The target is a bacterial BON domain-containing protein, possibly a single domain of it, with the sequence: MAGPIDLEVNRQVRKILIRHWIDLGRVLFRSVQGSVTVRGTLERIAGVSEPLTPTIVATIFFELKRAPDVRRLTVDLTNWKEEAGNWKRVEASDITPAAPPSTGVGGTYRIADSTP

The starting binder is an antibody Fv with the sequences: VH: DVQLQESGPSLVKPSQTLSLTCSVTGDTRNILYVSWIRKFPGNRLEYMGYVDDDGDTDYNPSLKSRISITRDTSKNQYYLDLNSVTTEDTATYYCANMPLNYWGQGTLVTVSA VL: DIVLTQSPATLSVTPGNSVSLSCRASQSVSQYLHWYQQKSHESPRLLIKFATTRVSGIPSRFSGSGSGTDFTLSINSVETEDFGMYFCQQSYEFVGTFGGGTKLEIK

A model of the two together, with the target as the first chain:
């Protein structure tokens, strides 16, 4: 159940993503009792021509993990995955159009890859 | 292919509130927030603050007691209110989306008795 | 507050020569440092984002380097259209700050 700290956590998550010029229309995030779920597609705003790099992606999630009152971070992205401590972009052929609403429950686990 | 345009008074008396409007036209899908920046005589720039598309704001600490940045999403308009102005608030005021490098033309506001 | 100190305040150069503009932060801003150009009667223009990444459409004679506290904007073979003000801006804080600027003028 989301509480008052989750409103501030969501605000902090939003600010970190804005700092990196992330297109907030393609990424979905939510905090429930400090457990933050990030899913969807992580890209910079259209018109910002440089794509995200593995180093910048790692920096983003490091900052999210350390944001005040963030207890856990669950990452399930369509275009990025974490393998052996390194972030890699998933090839474009694996990008699926917007799917029907998911009934999955955000879990608590390490900063995770989106899919192999 | 976005245009920003500042509007408002060019002359404001000390102790009054400076009120400016930023009108945004074009393809606004990627405009996630709008910032206000001012340039003083002598070419110094100051980042004043922003409002995002959820209505959340952050303000420059030096202005926090007298600044308000708001928006009307139905009109694609963003507003700057700066209370209790002095002659030191004389500047050219810009609205901008800095990541996409969209800037208004700037509007000179003079604070004078 | 993070203070950005730009030096020199004014830099006089003959077109064709190369220059470097300095921006120093009072504490680390990591890579969250951006460079803007402002010519007379124009709005600022973003040149370099995240310390080193040139914005699409900006000539290759512009380059940025540095991280943490020490940053440099380099202009190889300055052209007459390059004269004007140059500002660094940090976005490490949610409300960033600008440096005081460097005026690039013809010698």
């Amino acid at each position: 159940m989301a509480g008052p700290i989750d409103l501030e956590v969501n605000r902090q998550v939003r600010k970190i993503l804005i700092r990196h010029w992330i297109d907030l229309g393609r990424v979905l995030f939510r905090s429930v009792q400090g457990s933050v779920t990030v899913r969807g597609t992580l890209e910079r705003i259209a018109g910002v021509s440089e794509p995200l790099t593995p180093t910048i992606v790692a920096t983003i999630f490091f900052e999210l993990k350390r944001a005040p009152d963030v207890r856990r971070l669950t990452v399930d992205l369509t275009n990025w995955k974490e393998e052996a401590g390194n972030w890699k972009r998933v090839e474009a052929s694996d990008i699926t159009p917007a799917a029907p609403p998911s009934t999955g429950v955000g879990g608590t686990y390490r900063i995770a890859d989106s899919t192999p | 292919d976005v245009q920003l345009q500042e509007s408002g008074p060019s002359l404001v008396k000390p102790s009054q509130t400076l009120s400016l409007t930023c009108s945004v036209t074009g393809d606004t899908r990627n405009i996630l927030y709008v910032s206000w920046i001012r340039k003083f005589p002598g070419n110094r720039l100051e980042y004043m603050g922003y409002v995002d598309d959820d209505g959340d704001t952050d303000y420059n600490p030096s202005l926090k007691s007298r600044i308000s940045i708001t928006r009307d999403t139905s009109k694609n308009q963003y507003y700057l209110d700066l209370n209790s102005v002095t002659t030191e608030d004389t500047a050219t005021y810009y609205c901008a989306n800095m990541p996409l490098n969209y800037w208004g033309q700037g509007t000179l506001v003079t604070v004078s008795a | 507050d993070i203070v950005l100190t730009q030096s020199p305040a004014t830099l006089s150069v003959t077109p064709g020569n190369s220059v470097s503009l300095s921006c120093r932060a009072s504490q680390s801003v990591s890579q969250y440092l951006h460079w803007y150009q402002q010519k007379s009667h124009e709005s600022p223009r973003l040149l370099i984002k995240f310390a080193t990444t040139r914005v699409s459409g900006i000539p290759s004679r512009f380059s940025g380097s540095g991280s943490g506290t020490d940053f440099t904007l380099s202009i190889n073979s300055v052209e007459t259209e390059d004269f004007g003000m140059y500002f660094c801006q940090q976005s490490y804080e949610f409300v960033g700050t600008f440096g005081g600027g460097t005026k690039l003028e013809i010698k």

Residues are numbered sequentially along each chain, not by an antibody numbering scheme. The site centres on a helical stretch of the target, bearing R14, K15, I18, R19 and H20, and the loop that follows it from W21 to R26. A second loop, from R44 to E50, and the helical residue E63 complete it. In the starting design, aspartates of CDR-H2 form salt bridges with target R14 and K15, while CDR-L1 and CDR-L3 cover target R19 and H20. Target W21 lies between CDR-H3 and the light chain. All structures here are computed, and every change in binding is a model's assessment of the predicted interface, not a measurement. Each mutant is compared with the baseline, the best design up to that point.

Light-chain S91G is predicted to leave the binder's hold on the target tighter than that of the starting design. This CDR-L3 position only grazes target R19, whether it carries serine or glycine. The differences appear elsewhere: the adjacent light-chain Y92 now rests against R19, and heavy-chain N30 reaches target A46. Removing the side chain may give the loop the room or flexibility to settle around the arginine. The replacement enters the baseline.

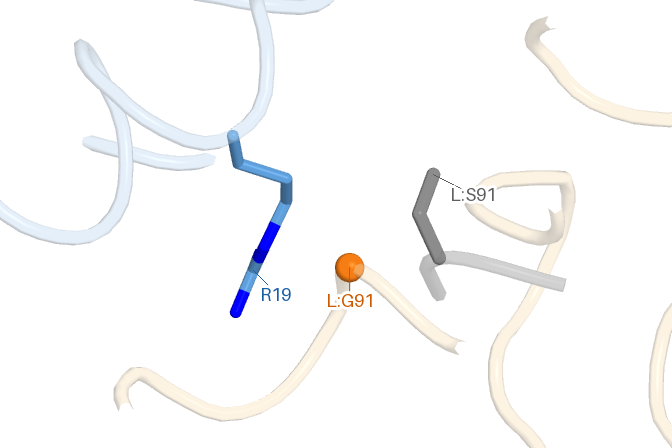
Light-chain S91G is shown beside target R19, with the old side chain in gray, the new residue in orange and the target in blue. Throughout, dashed lines are the polar contacts of just the one model drawn; only those that persist from model to model count as bonds in the text.

If the binder takes on heavy-chain Y33E and D53Y, its engagement with the target will likely be severely impaired. In the baseline, Y33 of CDR-H1 lies against target I18 and L24, and D53 of CDR-H2 sits at the margin of target R14, L24 and G25. The mutant cannot be placed reliably on the target, so its contacts are unknown. A charged glutamate is plausibly a poor partner for aliphatic side chains, but its effect cannot be separated from that of the bulky new tyrosine. Neither replacement is kept.

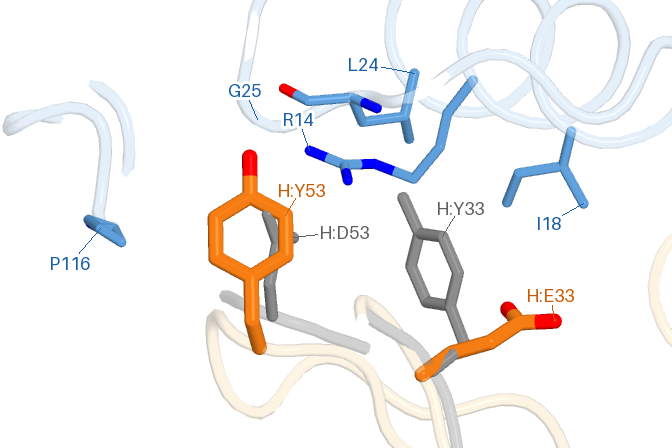
Heavy-chain Y33E and D53Y are laid onto the earlier design's pose, with target R14, I18, L24, G25 and P116.

The heavy-chain P99H mutant is likely to bind the target less avidly than the baseline. The CDR-H3 proline packs against target W21 and V48. Histidine retains W21, touches target I18 and forms a hydrogen bond to its backbone, but it gives up V48 and the pose shifts. Light-chain H34 parts from target W21, light-chain F50 from target R44, and heavy-chain N30 from target A46. The new hydrogen bond apparently does not repay this wider disturbance, and proline stays.

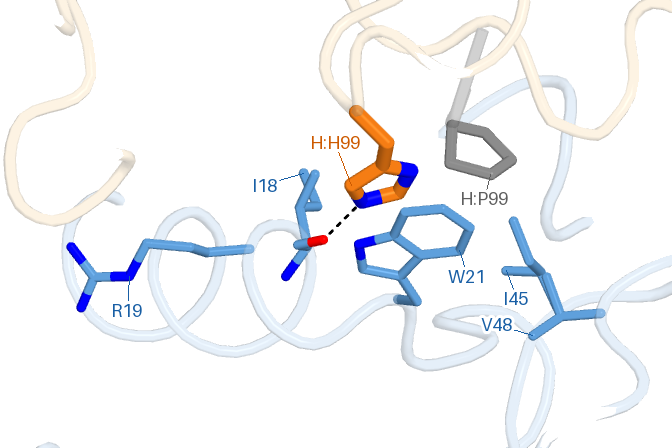
Heavy-chain P99H is shown with target I18, R19, W21, I45 and V48.

For the heavy-chain P99D mutant, predicted affinity is far lower than that of the baseline. No dependable pose emerges to show what becomes of the proline's contacts with target W21 and V48. Aspartate would bring a charge to a nonpolar surface and also release the backbone constraint that proline imposes, and either could be costly. The baseline is unchanged.

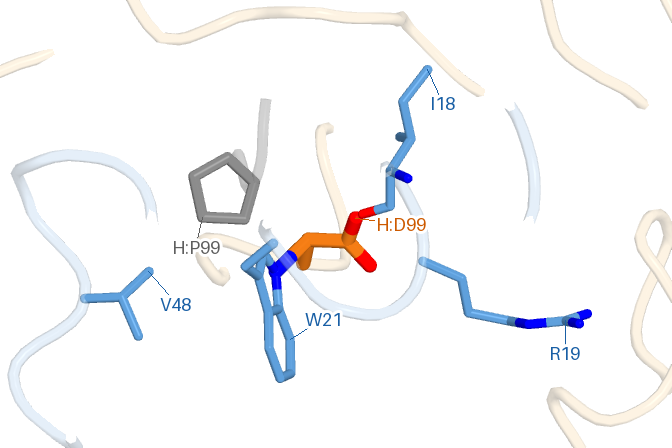
Heavy-chain P99D is shown with target I18, R19, W21 and V48.

Heavy-chain L32Y with light-chain G91D leaves the modelled hold on the target much looser. Beforehand, the CDR-H1 leucine lies against target D23 and the glycine just brushes target R19; afterwards, the binder's position is too uncertain to describe. An aspartate near an arginine might seem attractive, yet the earlier gain with glycine suggests that this position has little use for a side chain. The larger residue in CDR-H1 could also be responsible, and both replacements are set aside.

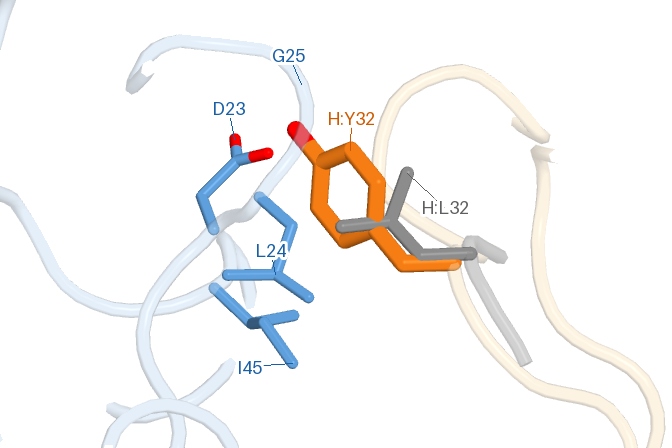
Heavy-chain L32Y is laid onto the earlier design's pose, near target D23, L24, G25 and I45.

With light-chain Y32V and Y92G, engagement with the target is expected to be greatly impaired. In the baseline, Y32 of CDR-L1 covers target R19 and H20 and forms hydrogen bonds to target H20 and E63. Y92 of CDR-L3 also lies against R19 and bonds to it through the backbone. The mutant yields no trustworthy pose. Together, the replacements remove much of the aromatic surface around the arginine, which is a reasonable explanation, although their separate shares are unknown. The baseline keeps both tyrosines.

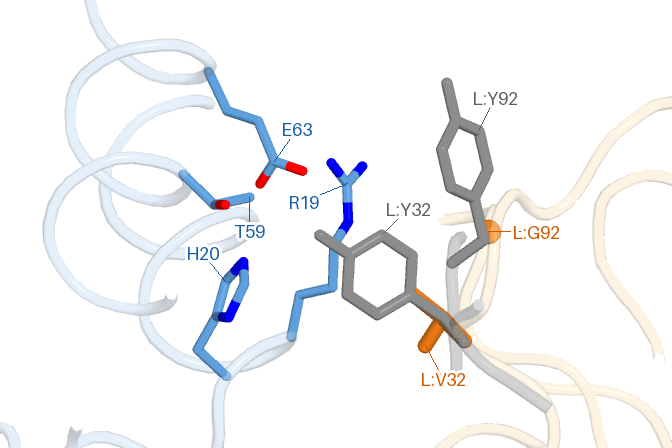
Light-chain Y32V and Y92G are laid onto the earlier design's pose, with target R19, H20, T59 and E63.

The mutant carrying heavy-chain Y102L and light-chain G91P is predicted to bind far less avidly than the baseline. Y102 of CDR-H3 has no persistent contact with the target, G91 only skims target R19, and the mutant complex is not modelled with confidence. Direct contacts therefore do not explain the result. Proline may forbid a backbone shape that glycine allows, or the tyrosine may support its own loop. Neither replacement is carried forward.

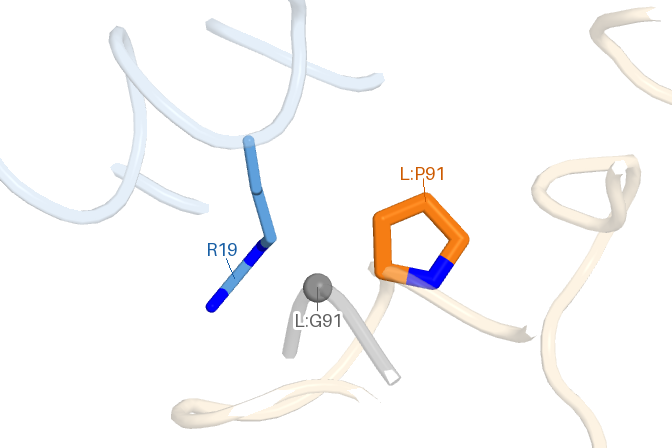
Light-chain G91P is shown beside target R19.

The computed affinity of the light-chain S56R mutant is seemingly about the same as that of the baseline. The CDR-L2 serine lies at the rim of the interface, scarcely reaching target S49, and the arginine finds no lasting partner. Elsewhere, heavy-chain N101 comes against target V48 and light-chain K49 forms a hydrogen bond to the V48 backbone, with no clear benefit. The long side chain probably remains in solvent. Serine is retained.

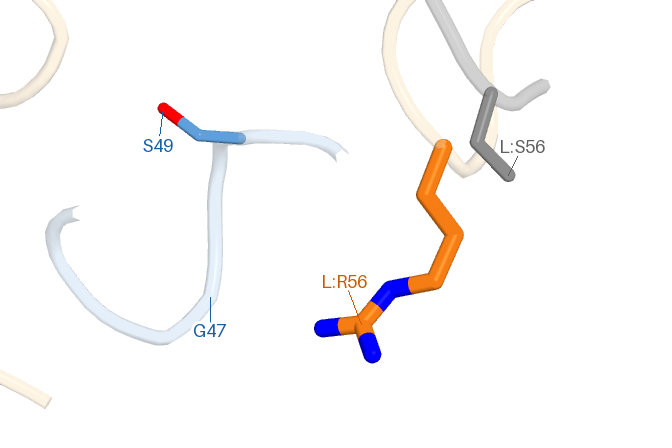
Light-chain S56R is shown with target G47 and S49.

Heavy-chain D53H and D56E, together with light-chain Y32F, are predicted to tighten the binder's hold. Where D53 barely reaches the target, H53 packs against target L24 and G25 and forms a hydrogen bond to the L24 backbone. Also in CDR-H2, D56 has no steady partner in the baseline, and E56 just reaches target R14. Light-chain F32 keeps its ring against target R19 and H20 but lacks the tyrosine's hydrogen bonds to H20 and E63, which thus appear dispensable in this combination. The histidine makes the most evident new contacts, though the gain cannot be assigned to any one replacement. All three join the baseline.

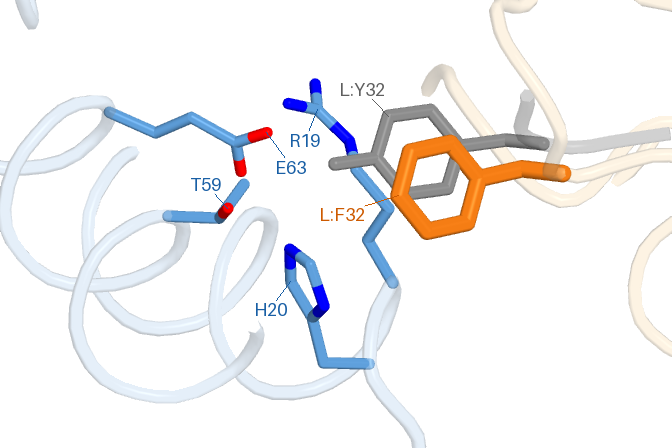
Light-chain Y32F is shown with target R19, H20, T59 and E63.

If the binder takes on heavy-chain Y33M, its engagement with the target will likely be enhanced. Tyrosine touches target I18 and L24, whereas methionine packs against I18 alone, and light-chain T53 loses contact with target E50. These contacts do not account for the gain. One possibility is that a flexible nonpolar side chain fits the isoleucine better than a rigid ring does, a reading compatible with the poor result of the mutant that placed glutamate here. Methionine is carried forward.

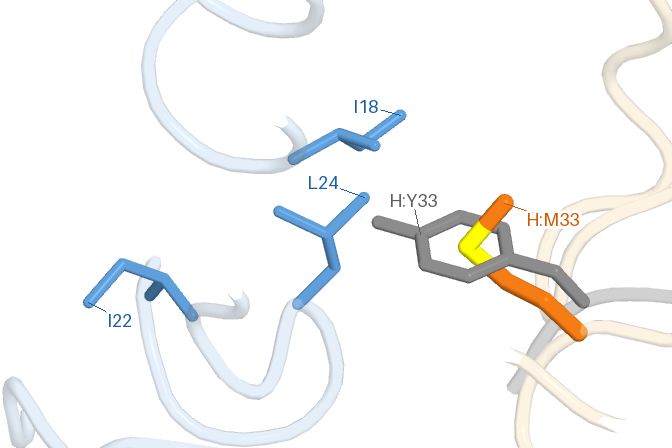
Heavy-chain Y33M is shown with target I18, I22 and L24.

The mutant combining heavy-chain L32R and light-chain F94D is expected to bind more avidly than the baseline. The leucine now only brushes target D23, L24 and G25, whereas arginine lies against D23 and G25 and forms a salt bridge with D23. In CDR-L3, phenylalanine contacts target R11, R14 and K15, and the aspartate that succeeds it contacts K15 and I18. Heavy-chain Y50 also comes against target I18. Each replacement puts a charge near an opposite charge on the target, so better electrostatic matching is a plausible cause, though neither is tested alone. Both enter the baseline.

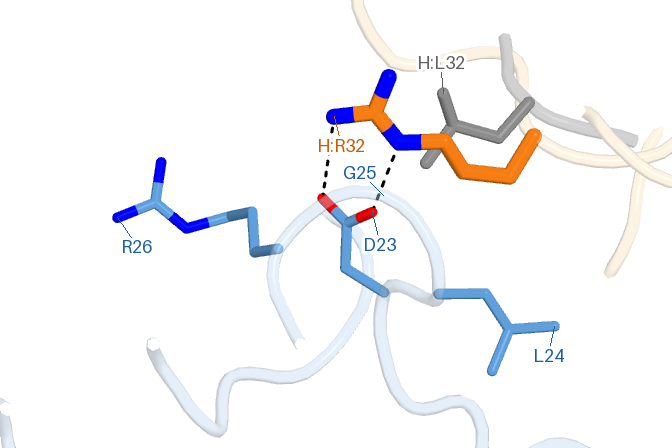
Heavy-chain L32R is shown with target D23, L24, G25 and R26.

For light-chain F32G, predicted affinity is lower than that of the baseline. The phenylalanine covers target R19 and H20, and glycine maintains contact with neither. Light-chain F50 picks up H20, and heavy-chain D58 gains a salt bridge with target K15. However, light-chain E93 and D94 lose their contacts with K15, and heavy-chain M98 leaves target W21. This single replacement suggests that the ring, common to tyrosine and phenylalanine, is the useful feature of the position. Phenylalanine stays.

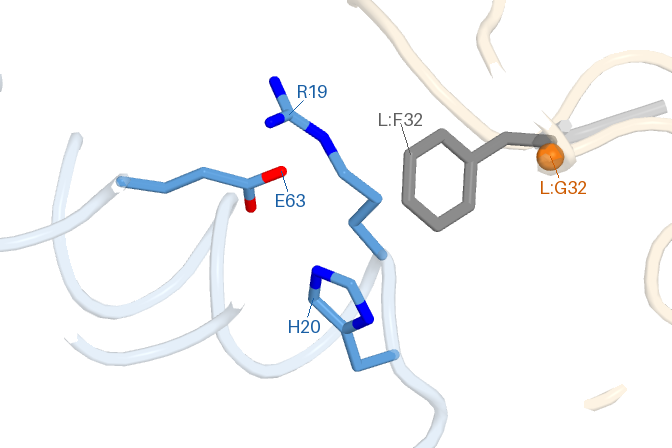
Light-chain F32G is shown with target R19, H20 and E63.

Heavy-chain P99D, made on the present baseline, leaves the modelled hold looser. The penalty is smaller than before, and this time a pose can be examined. Proline contacts target W21, I45 and V48, while aspartate keeps only W21 and I45. Target V48 also loses its contact with heavy-chain N101 and its backbone hydrogen bond with light-chain K49. Heavy-chain M98 exchanges target I18 for L24, and heavy-chain N30 gains target A46. As with histidine, contact with V48 is lost, which supports the inference that compact, uncharged proline suits this hydrophobic patch. The replacement is not kept.

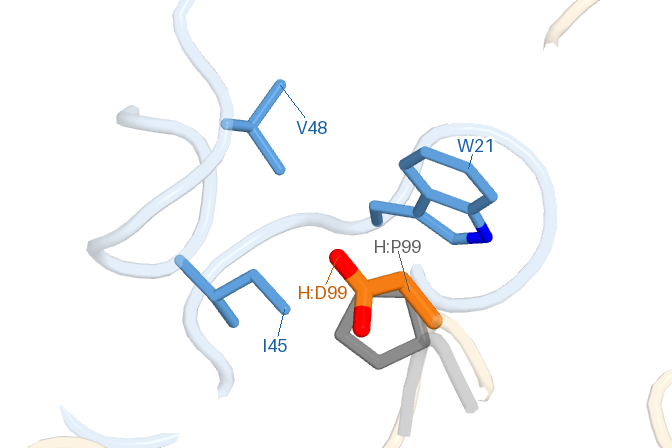
Heavy-chain P99D is shown with target W21, I45 and V48.

If the binder takes on light-chain F50L, its engagement with the target is predicted to be impaired. The CDR-L2 phenylalanine spans target W21 and R44, but leucine reaches only W21. On the heavy chain, R32, M98 and N101 lose their respective contacts with target G25, I18 and V48. Heavy-chain N30 gains target A46 and heavy-chain D54 forms a salt bridge with target R14, evidently without compensating. A broad, flat ring seems better able to bridge the tryptophan and the arginine, and the baseline retains it.

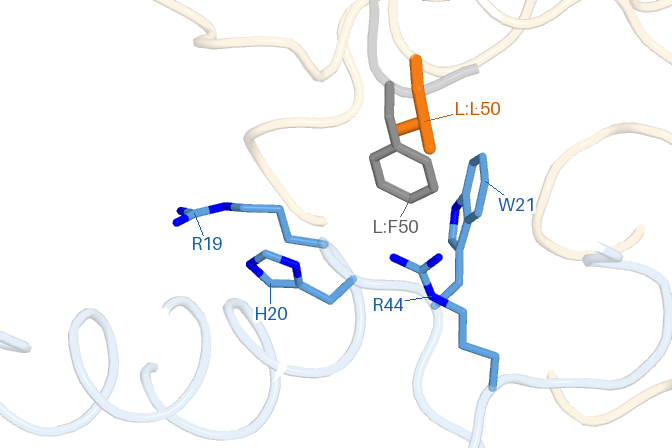
Light-chain F50L is shown with target R19, H20, W21 and R44.

The heavy-chain D58E mutant is likely to bind about as well as the baseline. The CDR-H2 aspartate has no stable partner, while the longer glutamate lies against target R11 and forms salt bridges with R11 and R14. Light-chain D94 also pairs with R11, but light-chain E93 loses its salt bridge with target K15. Exposed ion pairs often yield little once the costs of shedding water and ordering side chains are paid, which may be the case here. Aspartate is retained.

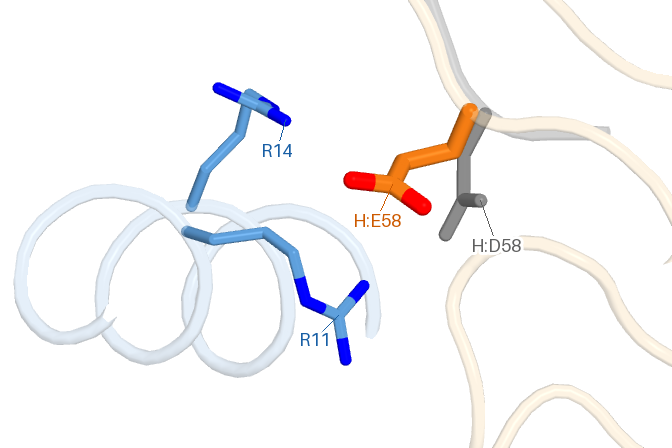
Heavy-chain D58E is shown with target R11 and R14.

The best design overall carries heavy-chain L32R, Y33M, D53H and D56E and light-chain Y32F, S91G and F94D. Its interface is modelled with confidence, and it is predicted to bind far better than the starting design. Its sequences are: VH: DVQLQESGPSLVKPSQTLSLTCSVTGDTRNIRMVSWIRKFPGNRLEYMGYVDHDGETDYNPSLKSRISITRDTSKNQYYLDLNSVTTEDTATYYCANMPLNYWGQGTLVTVSA VL: DIVLTQSPATLSVTPGNSVSLSCRASQSVSQFLHWYQQKSHESPRLLIKFATTRVSGIPSRFSGSGSGTDFTLSINSVETEDFGMYFCQQGYEDVGTFGGGTKLEIK

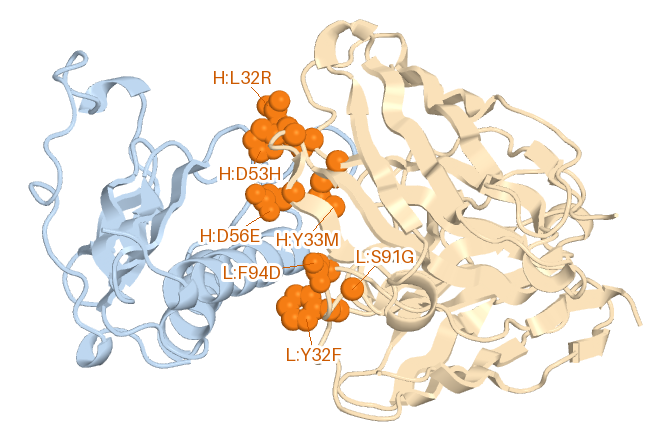
The whole final complex is shown with the target in pale blue, the binder in pale orange and the side chains that differ from the start as orange spheres.

The predictions favor a binder that encloses the hydrophobic centre formed by target I18, W21, I45 and V48. Heavy-chain M98 and P99 and light-chain H34, K49 and F50 surround W21. Among the residues tried, proline is preferred at heavy-chain 99, phenylalanine at light-chain 50, and methionine at heavy-chain 33, facing I18. Target R19 and H20 are best served by an aromatic ring at light-chain 32, which need not bear a hydroxyl, with light-chain Y92 against R19 and glycine beside it at light-chain 91.

Around this centre, the favored side chains match the local polarity, although the evidence comes from combined replacements. Heavy-chain R32 pairs with target D23, heavy-chain H53 bonds to the backbone of target L24, and the acidic heavy-chain E56 and light-chain D94 face target R14 and K15. A further extension toward the target's arginines at heavy-chain 58, or an arginine at light-chain 56 on the rim, brings no clear predicted gain. The predictions argue against aspartate or histidine at heavy-chain 99 and against removing the rings at light-chain 32 and 50. Less certainly, because these occur only in paired replacements, they also disfavor glutamate at heavy-chain 33 and aspartate or proline at light-chain 91.